The starting design is an antibody Fv modelled against the death-on-curing protein of Nocardia.

Target sequence (possibly a single domain): MRPEALIKCNQRVTEGKGAIRDLGLAAAAATRPDQIALGREAYPTPELKAAAVFQSVIRDQPFTEGNKMTAWVAVRLLLNCYGLVPTIEPAAVVTLIDTIATERTEVAWIADQLLVRPR

Starting design: VH: EVTLKESGPALVKPTQTLTLTCTFSGFSSTNLYIYVGWIRQPPGKALEWLANINANDKKYYNPSLKNRLTISKDTSKNQVVLTMTNMDPVDTATYYCARNILNLFDVWGQGTMVTVSS VL: DIQMTQSPSSLSASVGDRVTITCLASEDIKKRLAWYQQKPGKAPKLLIYAAKYLYSGVPSRFSGSGSGTDYTLTISSLQPEDFATYYCQQTLSSLLTFGGGTKVEIK

In silico complex, binder last:
Amino acid sequence: MRPEALIKCNQRVTEGKGAIRDLGLAAAAATRPDQIALGREAYPTPELKAAAVFQSVIRDQPFTEGNKMTAWVAVRLLLNCYGLVPTIEPAAVVTLIDTIATERTEVAWIADQLLVRPR
Amino acid sequence: EVTLKESGPALVKPTQTLTLTCTFSGFSSTNLYIYVGWIRQPPGKALEWLANINANDKKYYNPSLKNRLTISKDTSKNQVVLTMTNMDPVDTATYYCARNILNLFDVWGQGTMVTVSS
Amino acid sequence: DIQMTQSPSSLSASVGDRVTITCLASEDIKKRLAWYQQKPGKAPKLLIYAAKYLYSGVPSRFSGSGSGTDYTLTISSLQPEDFATYYCQQTLSSLLTFGGGTKVEIK
Repeated sequence: MRPEALIKCNQRVTEGKGAIRDLGLAAAAATRPDQIALGREAYPTPELKAAAVFQSVIRDQPFTEGNKMTAWVAVRLLLNCYGLVPTIEPAAVVTLIDTIATERTEVAWIADQLLVRPR
Repeated sequence: EVTLKESGPALVKPTQTLTLTCTFSGFSSTNLYIYVGWIRQPPGKALEWLANINANDKKYYNPSLKNRLTISKDTSKNQVVLTMTNMDPVDTATYYCARNILNLFDVWGQGTMVTVSS
Repeated sequence: DIQMTQSPSSLSASVGDRVTITCLASEDIKKRLAWYQQKPGKAPKLLIYAAKYLYSGVPSRFSGSGSGTDYTLTISSLQPEDFATYYCQQTLSSLLTFGGGTKVEIK
């Protein structure tokens, strides 16, 4: 996704009180879904793309506040562009965010937890 | 950690071409939203932007200097190169490279002083 | 391209003073304005983006305001480490332009 879209998500979820803590980390997180490694997409499916941005925002904390909620809104925004939605239960989202923040997690595992379905 | 470092000659004679290299680390050389740019500052004077380049070879030049400037990159070496032709004593300045995201220069090199004299 | 005019070009102030620096754009820049601080012999540092948001590590005594063509940087209580030159930069156009700078000196 565009870095401006991620910044806008943070402004929305913090009602304008959030700010960029690190501009480079914000740009890296937003563009991670489109990363190319060895001539191939690093994250070839929408689920993997959503998981990648989710992990980066939670772990790297590019904003001064609202990183967890910004990460979740970014997942939903990105998947919506593909006609998809996460169907993971709300209580499980909280647990998933905490796990990503505190444990080593693989992007593929995160993608599986989102339970992504067509809209 | 993000770093940028300028390298090139400290002294250039009038009419010669200046070539400066920016070597950077700590950020992706493939991110399309990250530019590396050049800014100069004559002693005691204001900052003047020169050029920006991104991973996809998108380039922007200061219109007043466009005919004298060429910016290029070597992605495999994490380097950006600026060439400025027909140097004149008025081009004496400190030259900075800096990372640019959303038109903001968020990380700067230490700068390198270039003197143009006979 | 977009011209940026800073005023004053220099000022003298004492520790604890409130300092105000003005930046005027030649056209509406829609709050797309940055402020930089530069100490002698050092590279500039980003202070403020989007006219009013403090970049990471910038003390809360710095604030930015403005809209349209008129923008202001304010230091509410000047500290010894704030004696520097300050530059505005429009961030609307990819043909980037800086203001002429404002040098803040010890009175």

Binder residues are marked VH or VL, and all others belong to the target. Numbering is sequential along each chain and follows no antibody scheme. All structures and binding outcomes here are computational estimates, and none has been measured.

The Fv sits around Leu23, a helical residue of the target. VH Ile101, VH Leu104 and VH Asp106 of CDR-H3 gather against it, while VL Tyr55 of CDR-L2 both touches it and hydrogen-bonds to its backbone. In CDR-H1, VH Asn31 hydrogen-bonds to Thr31, and VH Tyr33 rests on Arg2, Pro3 and Thr31. Glu4 meets VH Leu102 and forms a salt bridge with VL Arg32. Along a target loop, the framework residue VL Tyr49 bonds to the Ile20 backbone, and VL Ser56 lies against Arg21.

## Step 1: VH 33 and VL 56

The pair VH p.Tyr33Gln / VL p.Ser56Asp comes out far behind the starting design in the prediction. The variant cannot be placed reliably, so its contacts are unknown. Glutamine removes the ring that covers Arg2, Pro3 and Thr31, and aspartate adds a charge near Arg21. That charge looks complementary, but it does not rescue the pair. The starting design remains the current lead.

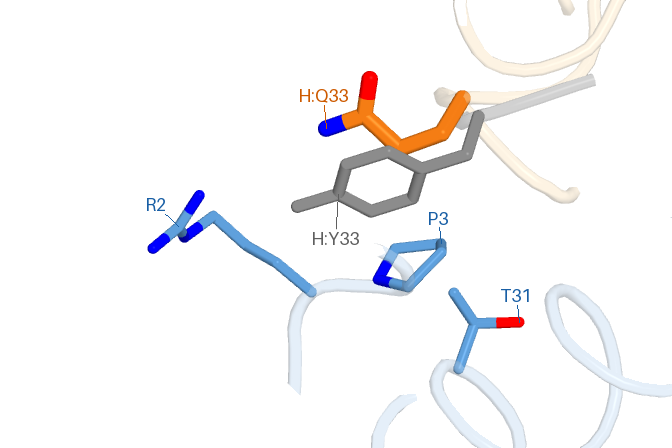
VH p.Tyr33Gln is laid onto the starting pose, with the old side chain gray, the new one orange, and target Arg2, Pro3 and Thr31 blue. Throughout, dashed lines are the polar contacts of just the one model drawn; the text counts only contacts that most of the models share.

## Step 2: VH 29 and VL 54

Together, VH p.Ser29Leu / VL p.Leu54Tyr are predicted to strengthen binding greatly. VH 29 has no lasting target contact before or after. VL Leu54 only grazes Ile20, whereas VL Tyr54 forms a backbone-to-backbone hydrogen bond with it. Since that bond uses no side-chain atoms, the ring may help by settling CDR-L2 in a suitable position.

Elsewhere, VH Arg99 gains a salt bridge with Asp22, VL Tyr53 meets Gln11, and VL Tyr49 reaches Ile7 while giving up its bond to Ile20. VH Tyr33 leaves Arg2, and VH Ile101 leaves Ala27. Neither edit can take sole credit, and both pass into the current lead.

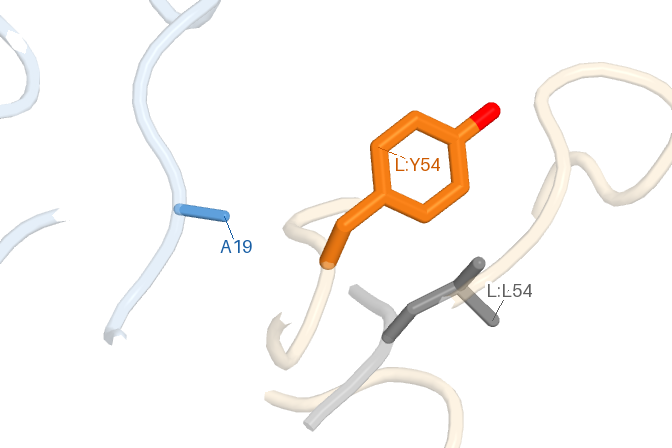
VL p.Leu54Tyr is shown beside target Ala19.

## Step 3: VH 104 and VL 49

The calculation strongly disfavors VH p.Leu104Ile / VL p.Tyr49Asn and yields no dependable pose. In the current lead, VH Leu104 lies against Leu23, and VL Tyr49 spans Ile7 and Ile20. Isoleucine branches closer to the backbone than leucine, and asparagine is short and polar, so either could spoil a hydrophobic fit. Neither is kept.

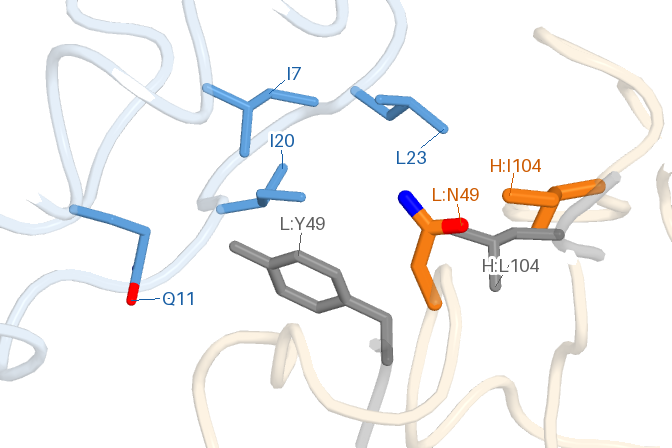
VL p.Tyr49Asn / VH p.Leu104Ile appear with target Ile7, Gln11, Ile20 and Leu23.

## Step 4: VH 101 and VL 32

With VH p.Ile101Val / VL p.Arg32Lys, the design comes out far ahead in the prediction. Valine is one carbon smaller yet preserves the contact with Leu23, and VH Asp106 gains a hydrogen bond to the Leu23 backbone. Perhaps the smaller side chain lets CDR-H3 sit closer. VL Arg32 no longer holds its starting salt bridge steadily, and lysine finds no regular partner either, though an indirect contribution is possible. Both edits join the current lead.

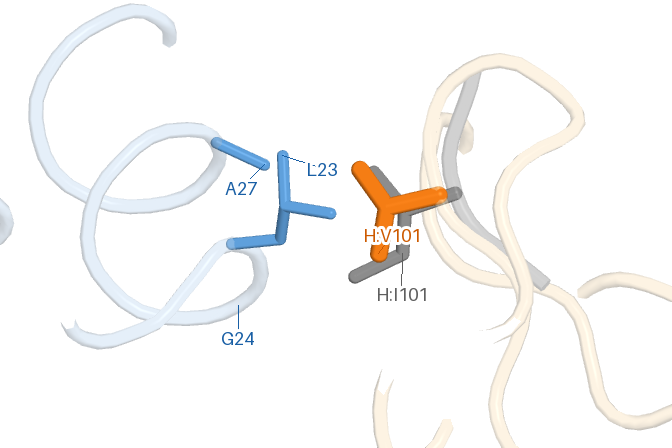
VH p.Ile101Val is shown with target Leu23, Gly24 and Ala27.

## Step 5: VL 32 and VL 54

Restoring two starting residues through VL p.Lys32Arg / VL p.Tyr54Leu is predicted to destabilize the complex greatly. Neither residue at VL 32 engages the target steadily. VL Tyr54 rests on Ala19 and bonds to the Ile20 backbone, but leucine merely brushes Ala19. VL Tyr49 also loses Ile7 and the hydrogen bond it makes to Gln11 in the current lead, and VH Asp106 loses its bond to Leu23. The contacts point toward VL 54 without isolating it, and both edits are dropped.

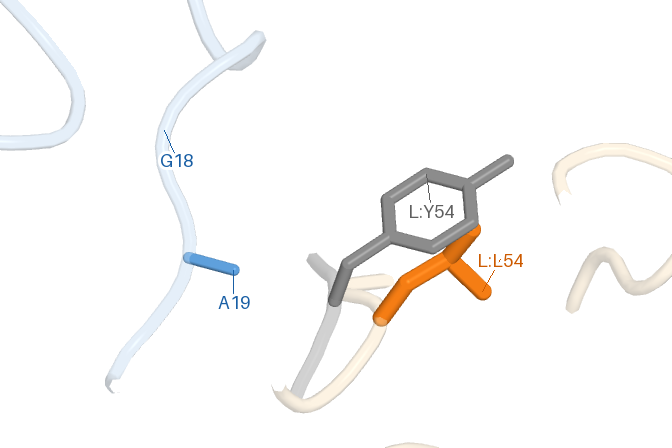
VL p.Tyr54Leu is drawn next to target Gly18 and Ala19.

## Step 6: VL 49 and VL 55

The variant VL p.Tyr49Trp / VL p.Tyr55Trp comes out behind in the prediction. VL Trp49 only skims Glu4 and Ile7, giving up tyrosine's close fit and its bond to Gln11. VL Trp55 still covers Ile20 and Leu23 but lacks the bond to the Leu23 backbone, and VH Asp106 disengages from Leu23. Larger rings apparently retain some hydrophobic contact without replacing the hydroxyls. The current lead stands.

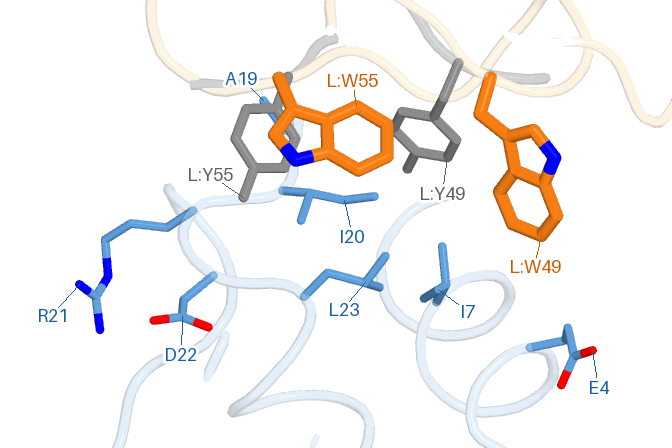
VL p.Tyr49Trp / VL p.Tyr55Trp appear with target Glu4, Ile7 and Ala19 through Leu23.

## Step 7: VL 53 and VL 54

Combining VL p.Tyr53Lys / VL p.Tyr54Leu is predicted to weaken binding sharply. VL Tyr53 lies across Gln11 and Gly16, while the slimmer lysine reaches only Gln11. VL Leu54 again lacks the Ile20 bond, and the losses at VL Tyr49 and VH Asp106 repeat those of step 5. Seeing the same pattern with a different partner edit casts suspicion on the leucine. Neither edit is retained.

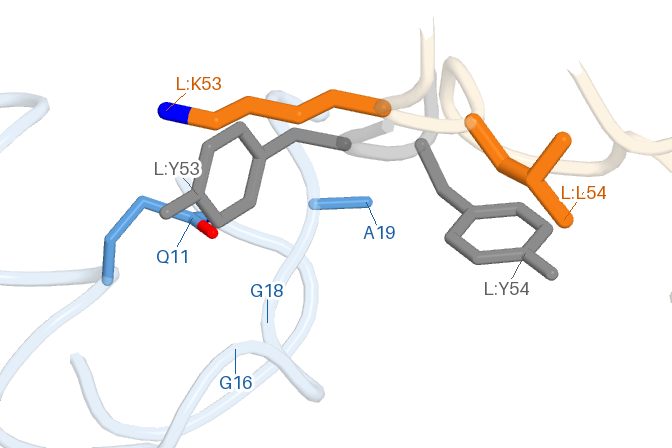
VL p.Tyr53Lys / VL p.Tyr54Leu are shown with target Gln11, Gly16, Gly18 and Ala19.

## Step 8: VH 31 and VL 55

The edits VH p.Asn31Gln / VL p.Tyr55His are heavily disfavored by the calculation, and no trustworthy placement emerges. VH Asn31 hydrogen-bonds to Thr31 and the Ala27 backbone in the current lead, an arrangement that a longer amide may overshoot. Histidine probably cannot match the reach of VL Tyr55 to the Leu23 backbone. The current lead is unchanged.

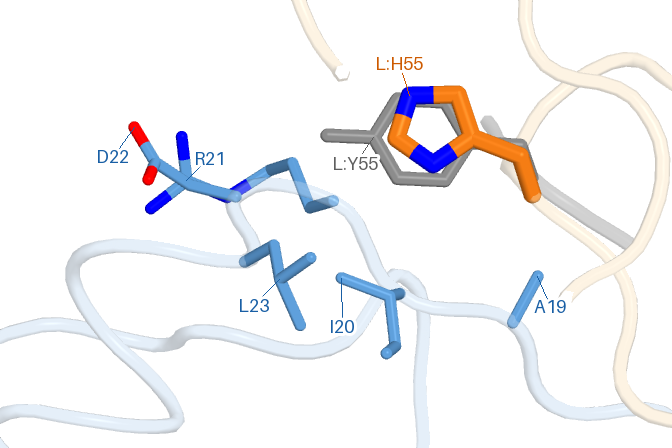
VL p.Tyr55His is drawn with target Ala19 through Leu23.

## Step 9: VH 106 and VL 54

In the prediction, VH p.Asp106Glu / VL p.Tyr54Asp comes out far behind. VH Glu106 still touches Leu23 and still sits near the like charge of Asp22, but it loses the backbone hydrogen bond. It thus seems to keep aspartate's electrostatic cost with less in return. VL Asp54 holds neither Ala19 nor Ile20, and VL Tyr53 leaves Gly16. New contacts from CDR-H1 to Gly24 and Ala27 do not compensate, and the pair is set aside.

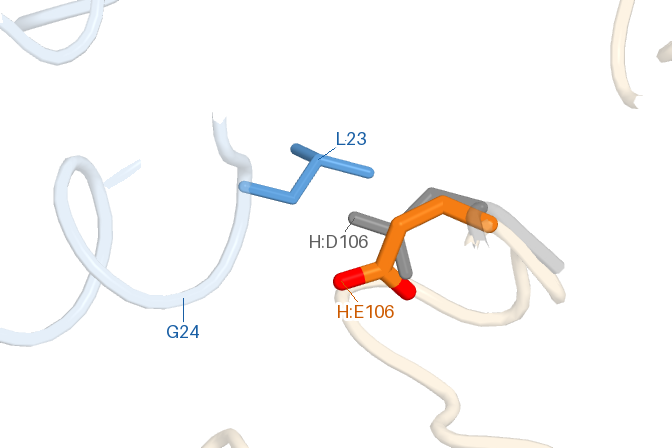
VH p.Asp106Glu appears beside target Leu23 and Gly24.

## Step 10: VL 53 and VL 54

The pair VL p.Tyr53His / VL p.Tyr54Leu is predicted to destabilize the complex severely. VL His53 gains a hydrogen bond to Gln11 but misses Gly16, and VL Ser56 gains one to the Ile20 backbone. However, VL Leu54 hardly reaches Ala19 and lacks its own Ile20 bond, and the familiar losses at VL Tyr49 and VH Asp106 return. New hydrogen bonds need not repay those lost nearby. Both edits are discarded.

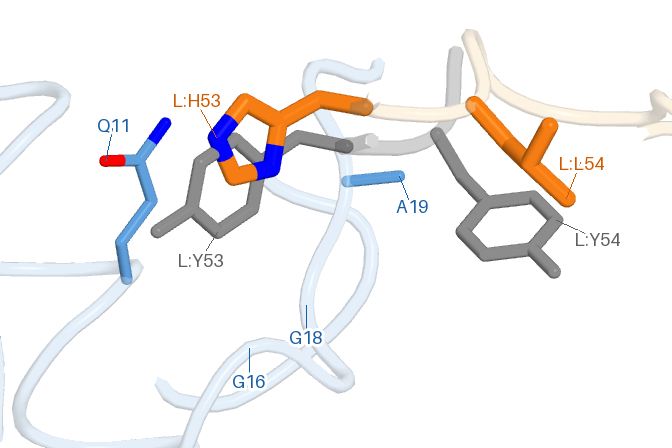
VL p.Tyr53His / VL p.Tyr54Leu are drawn with target Gln11, Gly16, Gly18 and Ala19.

## Step 11: VH 34 and VL 55

The calculation disfavors VH p.Ile34Phe / VL p.Tyr55Arg by a wide margin. VH Phe34 turns a glancing contact with Gly24 into a firm one. VL Arg55, though, abandons Ile20 and Leu23 and only grazes Ala19, suggesting that a flexible, charged side chain suits this hydrophobic patch poorly. Other hydrogen bonds, to Gln11, Leu23 and Ala27, also disappear. The current lead stays.

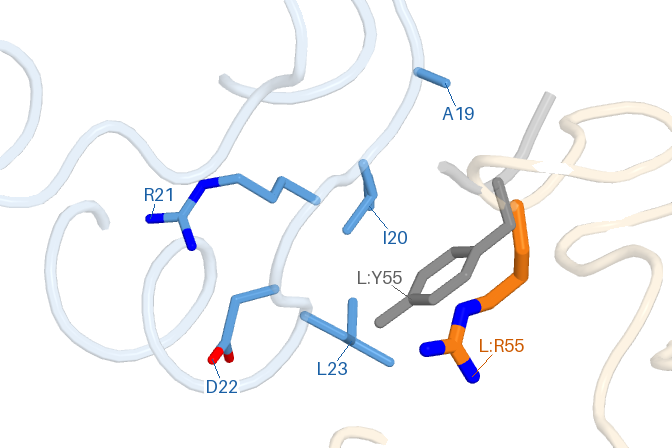
VL p.Tyr55Arg is shown with target Ala19 through Leu23.

## Step 12: VL 49 and VL 56

Introducing VL p.Tyr49Phe / VL p.Ser56Asn is predicted to weaken binding greatly. VL Phe49 keeps Ile7 and Ile20 but has no hydroxyl for Gln11. VL Asn56 preserves serine's backbone-to-backbone bond with Ile20 and adds contact with Arg21 and Thr64. Meanwhile VH Asp106 loses its bond to Leu23, and VL Tyr53 leaves Gly16. The missing hydroxyl is a plausible cause, although the bulkier asparagine could also shift the loop. Neither edit goes forward.

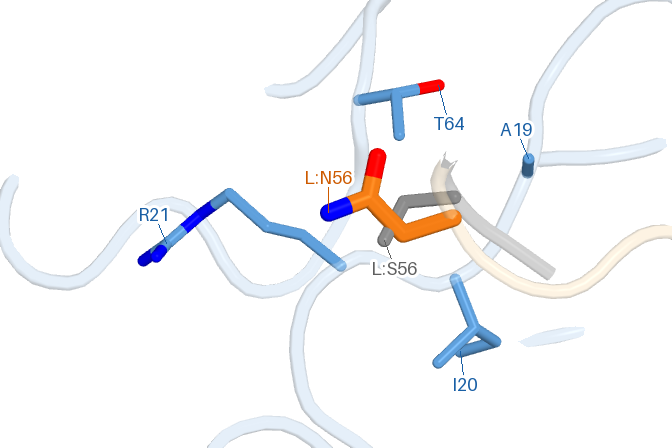
VL p.Ser56Asn appears with target Ala19, Ile20, Arg21 and Thr64.

## Step 13: VL 55 and VL 56

The design carrying VL p.Tyr55Phe / VL p.Ser56Asp comes out far behind in the prediction. VL Phe55 covers Ile20 and Leu23, but its ring cannot hydrogen-bond to the Leu23 backbone. VL Asp56 retains the Ile20 bond and touches Thr64. Bonds from VH Asn31, VH Asp106 and VL Tyr49 are lost too. The hydroxyl may help align the whole interface, though the new charge could share the blame. The current lead is retained.

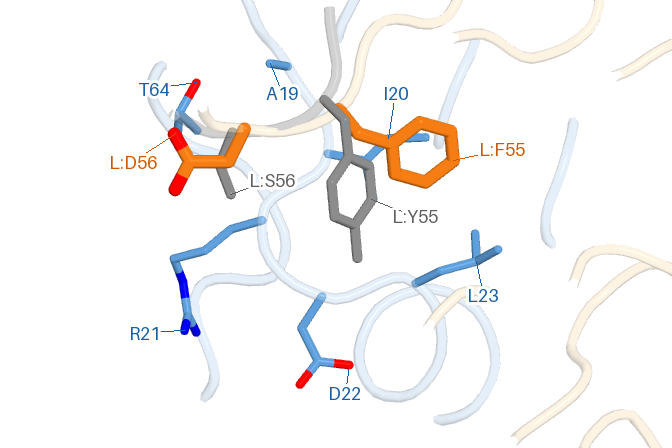
VL p.Tyr55Phe / VL p.Ser56Asp are shown with target Ala19 through Leu23 and Thr64.

## Step 14: VH 106 and VL 49

Together, VH p.Asp106Leu / VL p.Tyr49Met are strongly disfavored by the calculation, and the pose is too uncertain to interpret. Leucine would remove the repulsion with Asp22, but its side chain cannot bond to the Leu23 backbone. Methionine offers neither a ring for Ile7 and Ile20 nor a hydroxyl for Gln11. Hydrophobicity alone seems insufficient, and both edits are dropped.

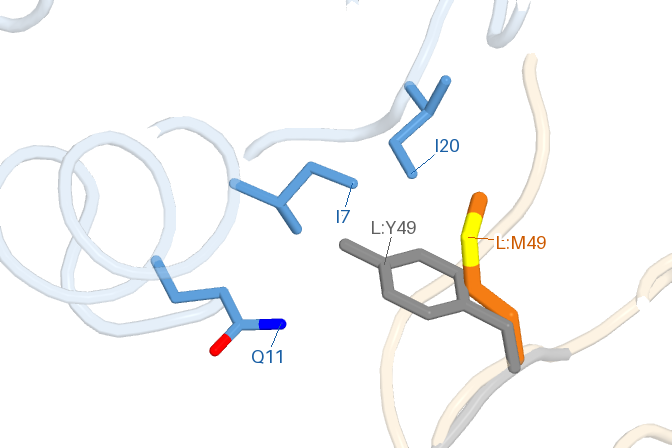
VL p.Tyr49Met is laid onto the current lead's pose beside target Ile7, Gln11 and Ile20.

## Step 15: VL 53 and VL 55

The edits VL p.Tyr53His / VL p.Tyr55His are predicted to destabilize the complex greatly. VL His53 again trades Gly16 for a hydrogen bond to Gln11. VL His55 loses Leu23 and only brushes Ala19 and Ile20, while VH Asp106 and VL Tyr54 lose their bonds to the target backbone. The smaller rings probably fill this surface less well. Neither edit is kept.

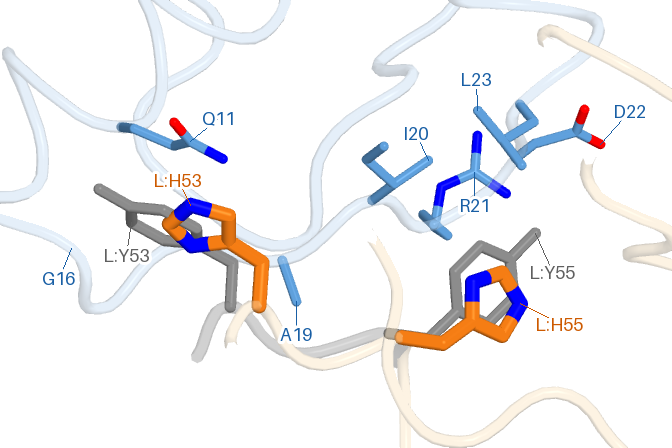
VL p.Tyr53His / VL p.Tyr55His appear with target Gln11, Gly16 and Ala19 through Leu23.

## What the predictions favor

The best design of the series is that of step 4, carrying VH p.Ser29Leu / VH p.Ile101Val / VL p.Arg32Lys / VL p.Leu54Tyr. It comes out far ahead of the start in the prediction, with a confidently modelled interface.

Final design: VH: EVTLKESGPALVKPTQTLTLTCTFSGFSLTNLYIYVGWIRQPPGKALEWLANINANDKKYYNPSLKNRLTISKDTSKNQVVLTMTNMDPVDTATYYCARNVLNLFDVWGQGTMVTVSS VL: DIQMTQSPSSLSASVGDRVTITCLASEDIKKKLAWYQQKPGKAPKLLIYAAKYYYSGVPSRFSGSGSGTDYTLTISSLQPEDFATYYCQQTLSSLLTFGGGTKVEIK

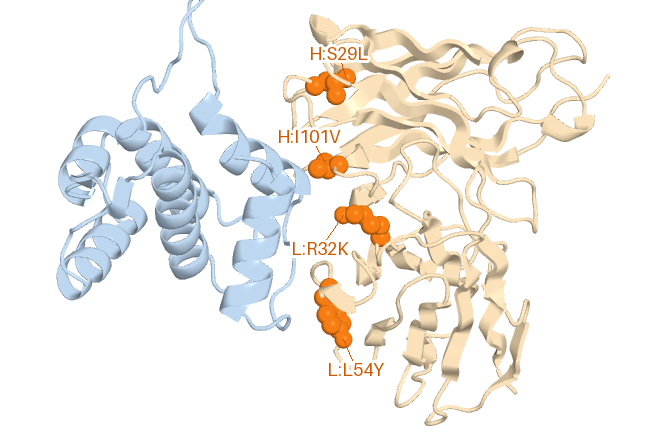
The final complex shows the target in pale blue and the binder in pale orange, with side chains that differ from the start as orange spheres.

Because every step pairs two edits, preferences at single positions are inferences. The predictions favor a binder that surrounds Leu23 with hydrophobic surface while hydrogen-bonding to the backbone at Ile20 and Leu23. On VH, that means aliphatic side chains at VH Val101 and VH Leu104, a short carboxylate at VH Asp106, and the positive VH Arg99 facing Asp22. The short amide of VH Asn31 bonds to Ala27 and Thr31, while the ring of VH Tyr33 and the aliphatic VH Leu102 cover the area around Pro3.

On VL, the predictions favor tyrosines. VL Tyr49 and VL Tyr55 each combine a ring against hydrophobic residues with a hydrogen bond, to Gln11 and Leu23 respectively. VL Tyr53 spans Gln11 and Gly16, and VL Tyr54 rests on Ala19 while joining the small VL Ser56 in backbone bonds to Ile20. The calculation disfavors variants that shrink, enlarge or charge these rings, remove the hydroxyl at VL 49 or VL 55, or lengthen VH Asn31 or VH Asp106, even when new contacts appear elsewhere.